Refining a minibinder against a bacterial Rieske domain

Our target is a bacterial Rieske 2Fe-2S domain-containing protein.

Target sequence: MAAPLPLLLCRLDELADGAARGFDPAGCGQDSILMVRQGTHLYGYRDLCPHYGDTPMAWRRHAYLNADGTHIVCAAHGALFEIDSGACVRGPCLGQALTPIALTVDASGNVLLTSD

Starting binder, 90 residues: NIYKKAIEFLDKETEKLKNKLLKLIENGEYEKIKEFTNDDLQKFINEVYKKLKKKFGKGKGLSDEEAFFIFDGFLHFQHREMYKLFRYIN

Predicted starting complex, target first:
């Protein structure tokens, strides 16, 4: 993917505090990025579970969190990941982590993809 | 053979959930689909695995390793089918 950076993904106020969403910048019909908002912080990861390396995380669009909103879940096999680090803390992916995506929120409230 | 029977069993068990969720779509009850959490899904998956092991496991044809292998591969397939059906529900 050679899209020019930074890439505008969305506005911060489109995502409620404690919520998660996917994003499909390639327009391919499947989200490739997931993000989670905690207060003024956003945490972004590739929407790929390390268990098989090619498994999208959600069973239903935007459904990336467990019921109490404390962890990111791979719906396929139930692995739990820490929101702020992407580290697997339970399940078949122990010792592995989600691939982080560099996100920033600018002064106007735009969420930008800024990875190298 | 026993692997085919195990896969048919898993397909029948998971079809129950798919049909329940698809009926909500048919009835326009999209908010009820959103109430079905990842925790609910994992609970269902764990119960199906317990049923698989009771019916086909220990002394009934599948070793623990074989049962896990069949189940893990089936879950990968099932997950992609679920995503295809429900990826447009926000």
């Amino acid at each position: 993917m050679a899209a020019p950076l930074p890439l505008l993904l969305c506005r911060l106020d489109e995502l409620a505090d404690g919520a998660a969403r996917g994003f499909d910048p390639a327009g391919c019909g499947q989200d490739s990025i997931l993000m989670v908002r905690q207060g003024t912080h956003l945490y972004g990861y590739r929407d790929l579970c390390p268990h098989y390396g090619d498994t999208p995380m959600a069973w239903r669009r935007h459904a990336y969190l467990n019921a109490d909103g404390t962890h990111i879940v791979c719906a396929a096999h139930g692995a739990l990941f820490e929101i702020d680090s992407g580290a697997c803390v339970r399940g078949p992916c122990l010792g592995q982590a989600l691939t982080p995506i560099a996100l920033t929120v600018d002064a106007s409230g735009n969420v930008l993809l800024t990875s190298d | 053979n026993i692997y085919k029977k195990a896969i048919e069993f898993l397909d029948k068990e998971t079809e129950k959930l798919k049909n329940k969720l698809l009926k909500l779509i048919e009835n326009g009850e999209y908010e009820k689909i959103k109430e079905f959490t990842n925790d609910d899904l994992q609970k269902f998956i764990n119960e199906v695995y317990k049923k698989l092991k009771k019916k086909f496991g220990k002394g009934k044809g599948l070793s623990d390793e074989e049962a896990f292998f069949i189940f893990d591969g089936f879950l990968h397939f099932q997950h992609r089918e679920m995503y295809k059906l429900f990826r447009y529900i926000n």

Every structure and every effect on binding here is a computational prediction, not a measurement.

We begin with Ile45→Arg, Arg80→Lys and Asn90→Asp, and the variant is predicted to bind more weakly than the running best, our starting design. Arg45 hydrogen-bonds to the backbone of target Ala75 and Ala76. Lys80 trades a hydrogen bond to the backbone of target Asp54 for a salt bridge, and Asp90 leaves target His62 to pair with Arg60. These look attractive, but binder Leu21, Lys34 and Thr37 lose their packing, which may outweigh them.

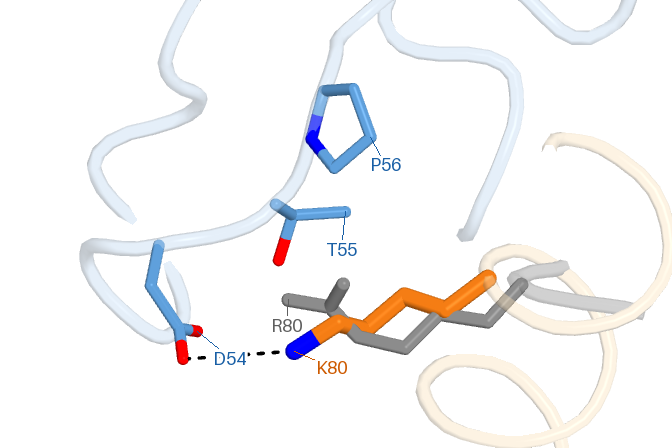
Arg80→Lys beside target Asp54, Thr55 and Pro56, with the old side chain gray, the new one orange and the target's residues blue. In every panel, a dashed line is a polar contact in that particular model; a bond that most other predictions lack is treated as absent in the text.

Carrying Leu21→Met, Asn38→Ile and Gly73→Trp, the binder is expected to bind less well. Asn38, in the binder's third helix, was hydrogen-bonding to the backbone of target Ala63 and Leu65, which isoleucine's side chain cannot do. Met21 lets go of target Trp59, and Trp73, for all its bulk, only grazes target Tyr52.

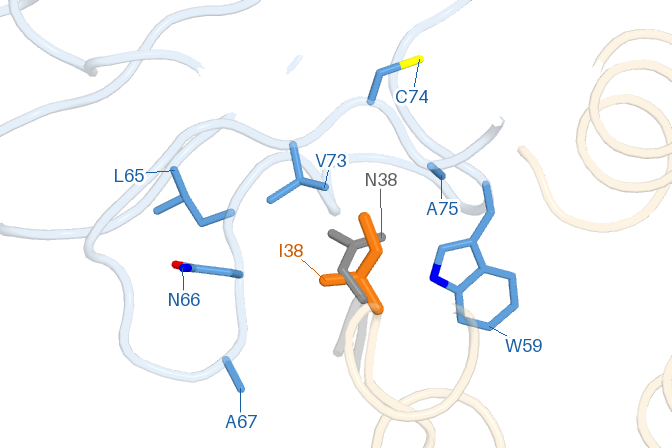
Asn38→Ile among target Trp59, Leu65, Asn66, Val73 and Ala75.

The variant with Asp39→Gln, Leu75→Met and Arg87→Tyr is predicted to bind far less avidly than the running best. Gln39 loses aspartate's hydrogen bond to the backbone of target Ala67, and Met75 comes away from target His77. Tyr87 gains hydrogen bonds to target Asp31 and Arg61, apparently too little compensation.

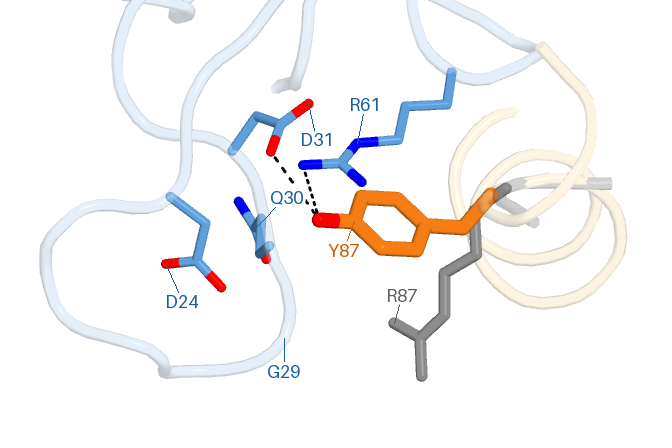
Arg87→Tyr near target Gly29, Gln30, Asp31 and Arg61.

Next we evaluate Asp39→Met, Asp72→Leu and Ile89→Thr, and predicted binding is much weaker. The variant cannot be placed reliably, so we can only look at what was removed. Asp72, in the binder's fourth helix, was hydrogen-bonding to target Tyr52 and His77, and both it and Asp39 have given way to hydrophobic side chains.

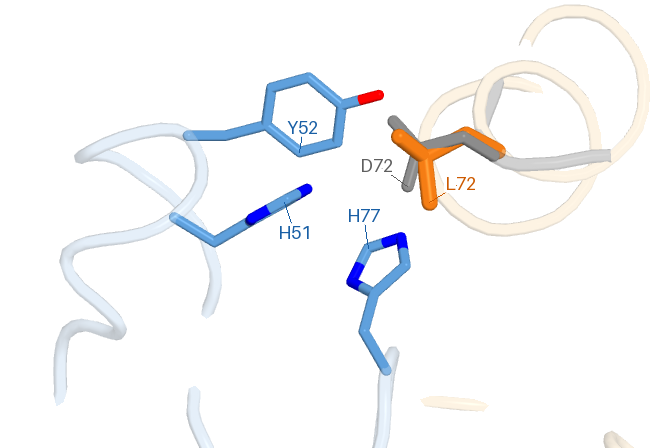
Asp72→Leu by target His51, Tyr52 and His77, with the variant laid onto the earlier design's pose.

For Asp72→Ala with Asn90→Asp, the computed call is greatly weakened binding. Again no trustworthy arrangement emerges. The binder still docked with Asp90 in round one, so the loss of Asp72's carboxylate is the likelier cause.

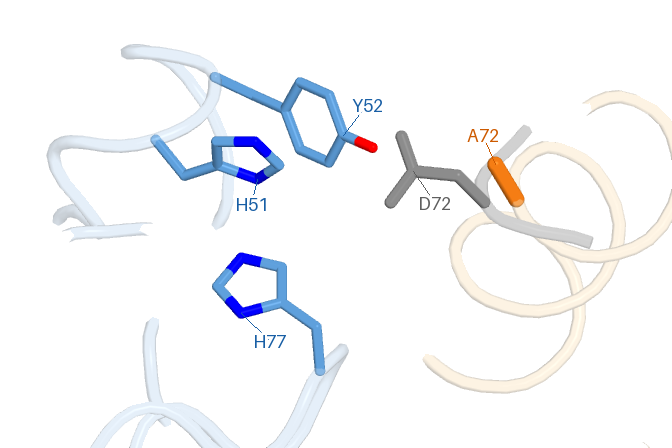
Asp72→Ala with target His51, Tyr52 and His77.

So how does Ile45→Arg with Tyr88→His compare? It is predicted to bind tighter, and becomes the running best. Ile45 only skimmed target Ala75 and Ala76, whereas arginine's long side chain can donate hydrogen bonds to their backbone. His88 just brushes target Gly29 and Arg61. Arg45 looks like the contributor, though it also appeared in round one's weaker variant and is never tested alone.

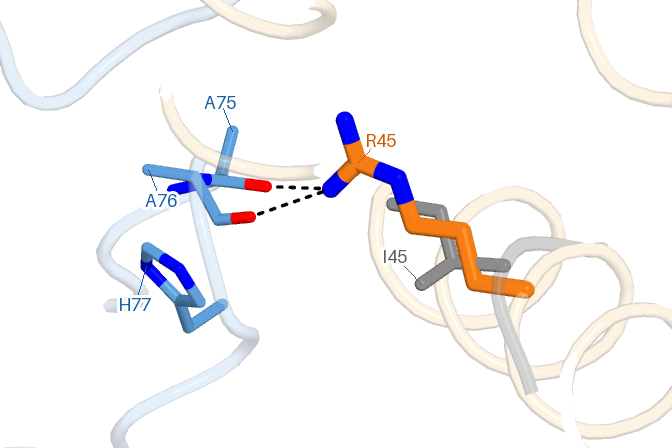
Ile45→Arg beside target Ala75, Ala76 and His77.

With Asn38→Gln and Asp72→Asn, modelled binding is badly impaired. Both mutations look conservative. Yet the longer Gln38 keeps its bond to target Ala63 and misses Leu65, while the uncharged Asn72 loses the side-chain bonds to target Tyr52 and His77. Length may matter at one position and charge at the other.

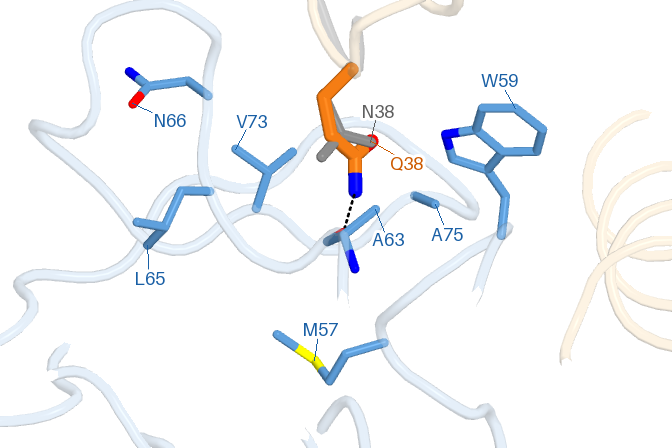
Asn38→Gln among target Trp59, Ala63, Leu65, Val73 and Ala75.

The variant with Arg80→Lys, Met82→Gln and Tyr83→Arg is predicted to bind more avidly, and we carry all three forward as the running best. Lys80 forms its salt bridge with target Asp54. Tyr83 only rested against target Gln30 and Pro56; Arg83 keeps the Pro56 contact and hydrogen-bonds to Gln30 and the backbone of Ala58. Gln82 loosens its contact with target Trp59, while binder Asp72 gains a bond to target His51. The richer polar network plausibly explains the gain, though no one mutation can claim it.

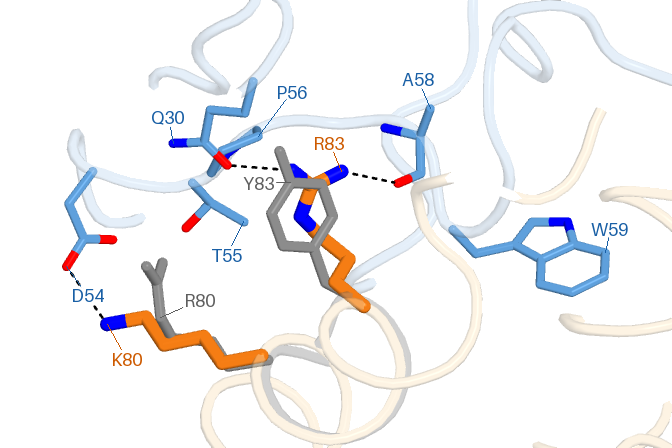
Tyr83→Arg and Arg80→Lys facing target Gln30, Asp54, Pro56 and Ala58.

Now we evaluate Phe36→Ser, Asp72→Arg and Asn90→Ser. This binder is predicted to bind far more weakly, and its position on the target is uncertain. Serine removes a ring that lay against target Trp59, and arginine puts a bulky positive group where a small acid met target His51, Tyr52 and His77. Either could be costly.

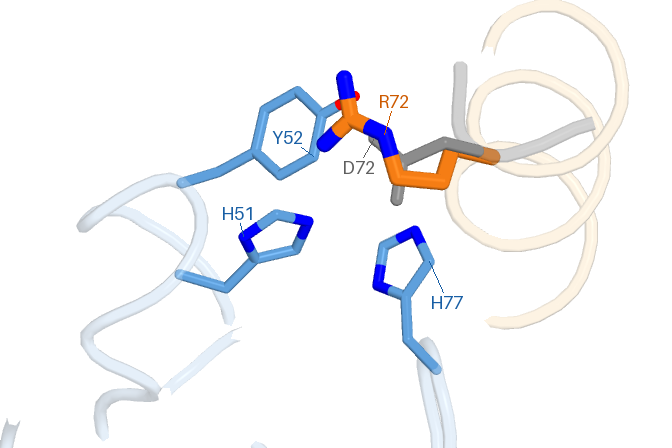
Asp72→Arg by target His51, Tyr52 and His77, with the variant laid onto the earlier design's pose.

For Asn38→Lys, Gln82→Ile and Arg87→Lys, the prediction is sharply weakened binding. Lys38 lies against target Trp59 without asparagine's backbone bonds, and its binder neighbours Thr37 and Asp39 lose contacts with target Ala67. Ile82 hardly reaches Trp59, and Lys87 gives up a backbone bond to target Arg61. Asn38 may help seat that whole stretch of the binder.

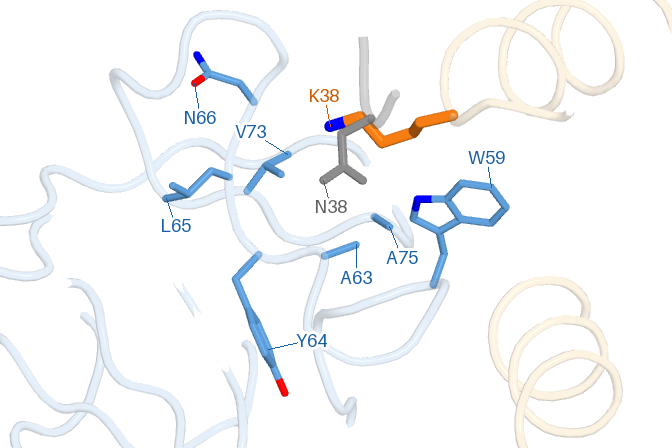
Asn38→Lys among target Trp59, Ala63, Leu65 and Val73.

Set Asp39→Val, Asp72→Met and Phe86→Leu against the running best, and the variant is computed to bind much more weakly. There is no dependable structure to read. As in round four, both hydrogen-bonding aspartates are gone, and here the binder also loses an aromatic partner for target Trp59.

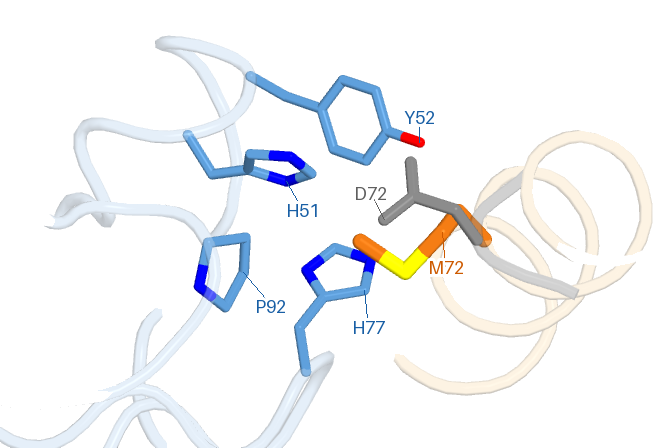
Asp72→Met with target His51, Tyr52, His77 and Pro92.

Carrying His79→Phe and Ile89→Glu, the binder is impaired in predicted binding. His79, in the fourth helix, nestled against target Trp59, Ala75 and Ala76 while hydrogen-bonding to the backbone of Pro56. Phenylalanine preserves the packing but has no ring nitrogen for that bond. Glu89 gains a salt bridge with target Arg61, yet the backbone bonds from binder positions 87 and 89 to that residue disappear.

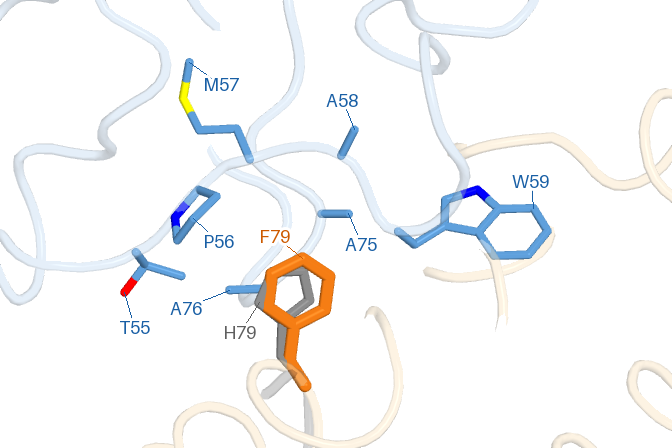
His79→Phe among target Pro56, Trp59, Ala75 and Ala76.

The Leu41→Lys and Arg87→Tyr variant is expected to bind about as well as the running best, which stays in place. Lys41 still lies against target Trp59, presumably using its hydrocarbon stem. Tyr87 adds hydrogen bonds to target Asp31, while binder Gln42 and Arg45 lose bonds to target Ala75 and Ala76 respectively. Gains and losses may cancel, and this hints that round three suffered mainly from its other mutations.

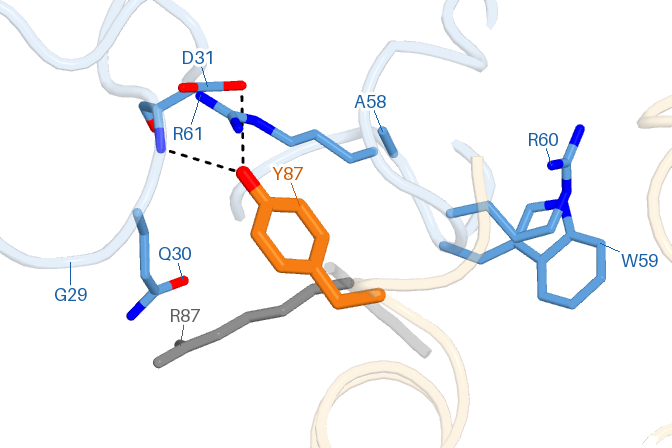
Arg87→Tyr near target Gln30, Asp31 and Arg61.

We evaluate Ile89→Pro with Asn90→Met, and the modelled binder binds more weakly. Ile89, in the binder's tail, lay against target Arg60 and made a backbone-to-backbone bond with Arg61. Proline has no amide hydrogen and restricts the chain, which may be why neither new residue stays in contact.

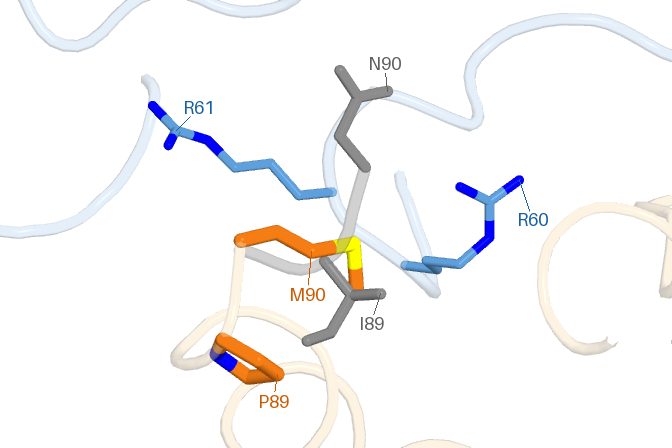
Asn90→Met and Ile89→Pro near target Arg60 and Arg61, with the old binder laid onto the new pose.

For Asp72→Phe, Arg87→Met and Ile89→Leu, the computed call is weakened binding. Phe72 trades aspartate's side-chain bonds for packing against target His51, His77 and Pro92, which may soften the loss. Binder His76 and Lys80 lose their polar links to target Asp54, and neither Met87 nor Leu89 keeps the backbone bond to target Arg61.

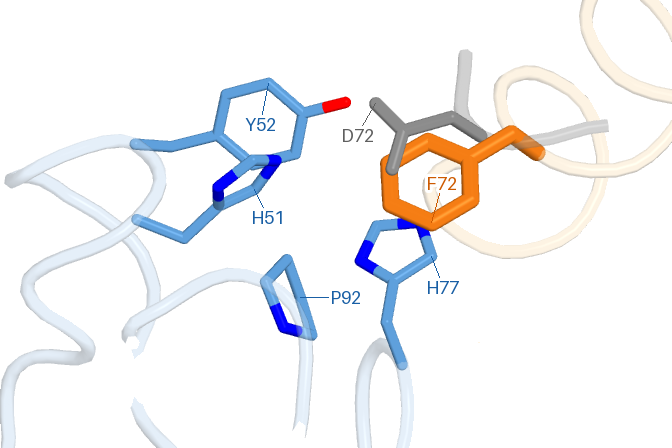
Asp72→Phe with target His51, Tyr52, His77 and Pro92.

Compare Arg45→Phe, His79→Trp and Phe86→Trp with the running best, and the variant is predicted to bind far more weakly. Phe45 cannot hydrogen-bond to target Ala75 and Ala76. Trp79 loses histidine's contacts altogether, perhaps because it is too large for the space. Trp86 adds a bond to the backbone of target Trp59, seemingly a poor exchange.

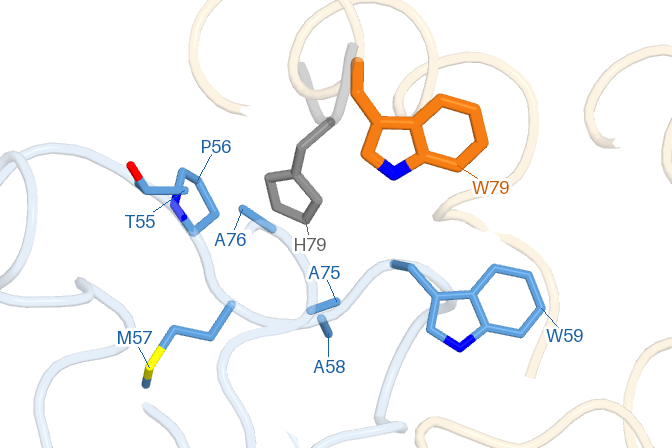
His79→Trp near target Pro56, Trp59, Ala75 and Ala76.

With Ile33→Thr, Asp72→Glu and Gly73→Ser, expected binding is severely impaired. The residues at binder positions 33 and 73 make little contact before or after. Glu72 keeps the charge and still bonds to target His77, but loses His51 and Tyr52, while binder His76 loses its bonds to target Asp54 and Thr55. Charge alone, it seems, is not enough without the right reach.

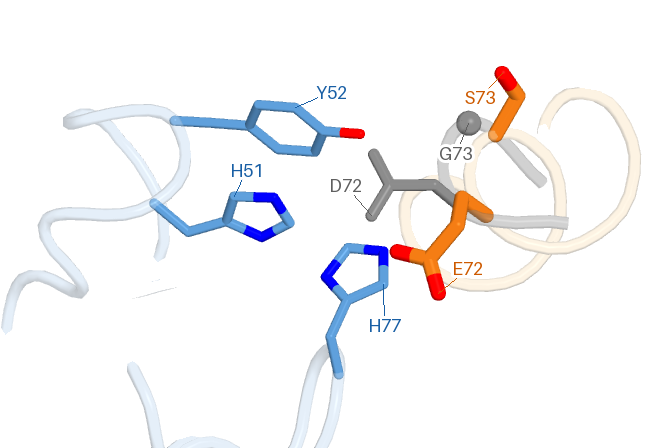
Asp72→Glu and Gly73→Ser by target His51, Tyr52 and His77.

The best design overall is the one from round eight, carrying Ile45→Arg, Arg80→Lys, Met82→Gln, Tyr83→Arg and Tyr88→His. Its interface is modelled with confidence, and it is predicted to bind far better than the start.

Final binder: NIYKKAIEFLDKETEKLKNKLLKLIENGEYEKIKEFTNDDLQKFRNEVYKKLKKKFGKGKGLSDEEAFFIFDGFLHFQHKEQRKLFRHIN

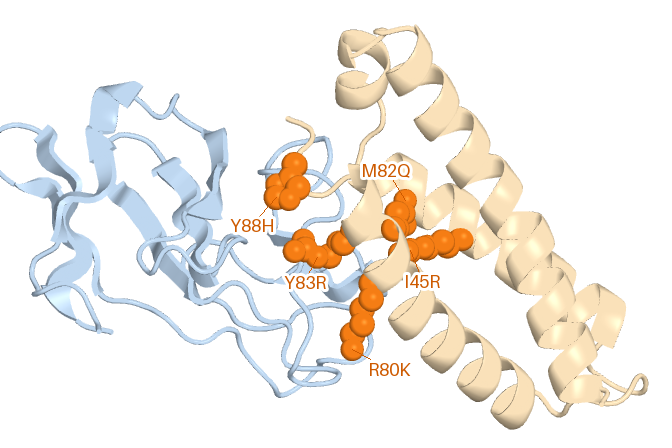
The whole final complex, with the target pale blue, the binder pale orange and the side chains that differ from the start as orange spheres.

So what does this target want? The predictions favor short, well-placed polar side chains on the binder: Asp72 for target His51, Tyr52 and His77; Asn38 for the backbone of target Ala63 and Leu65; Asp39 for that of target Ala67; and His79 for that of target Pro56. Every variant replacing one of these fared worse, although always with other mutations alongside.

Around them, the predictions favor long, basic side chains: Arg45 reaching the backbone of target Ala75 and Ala76, Lys80 pairing with target Asp54, and Arg83 linking target Gln30 and Ala58. They also favor covering target Trp59 with binder Leu21, Phe36, Leu41 and Phe86, though lysine seems tolerated at 41, and keeping the binder's tail backbone bonded to target Arg61. What they discourage is trading those hydrogen bonds for hydrophobic bulk, lengthening the short polar side chains, or counting on a new salt bridge in the tail to repay contacts lost elsewhere.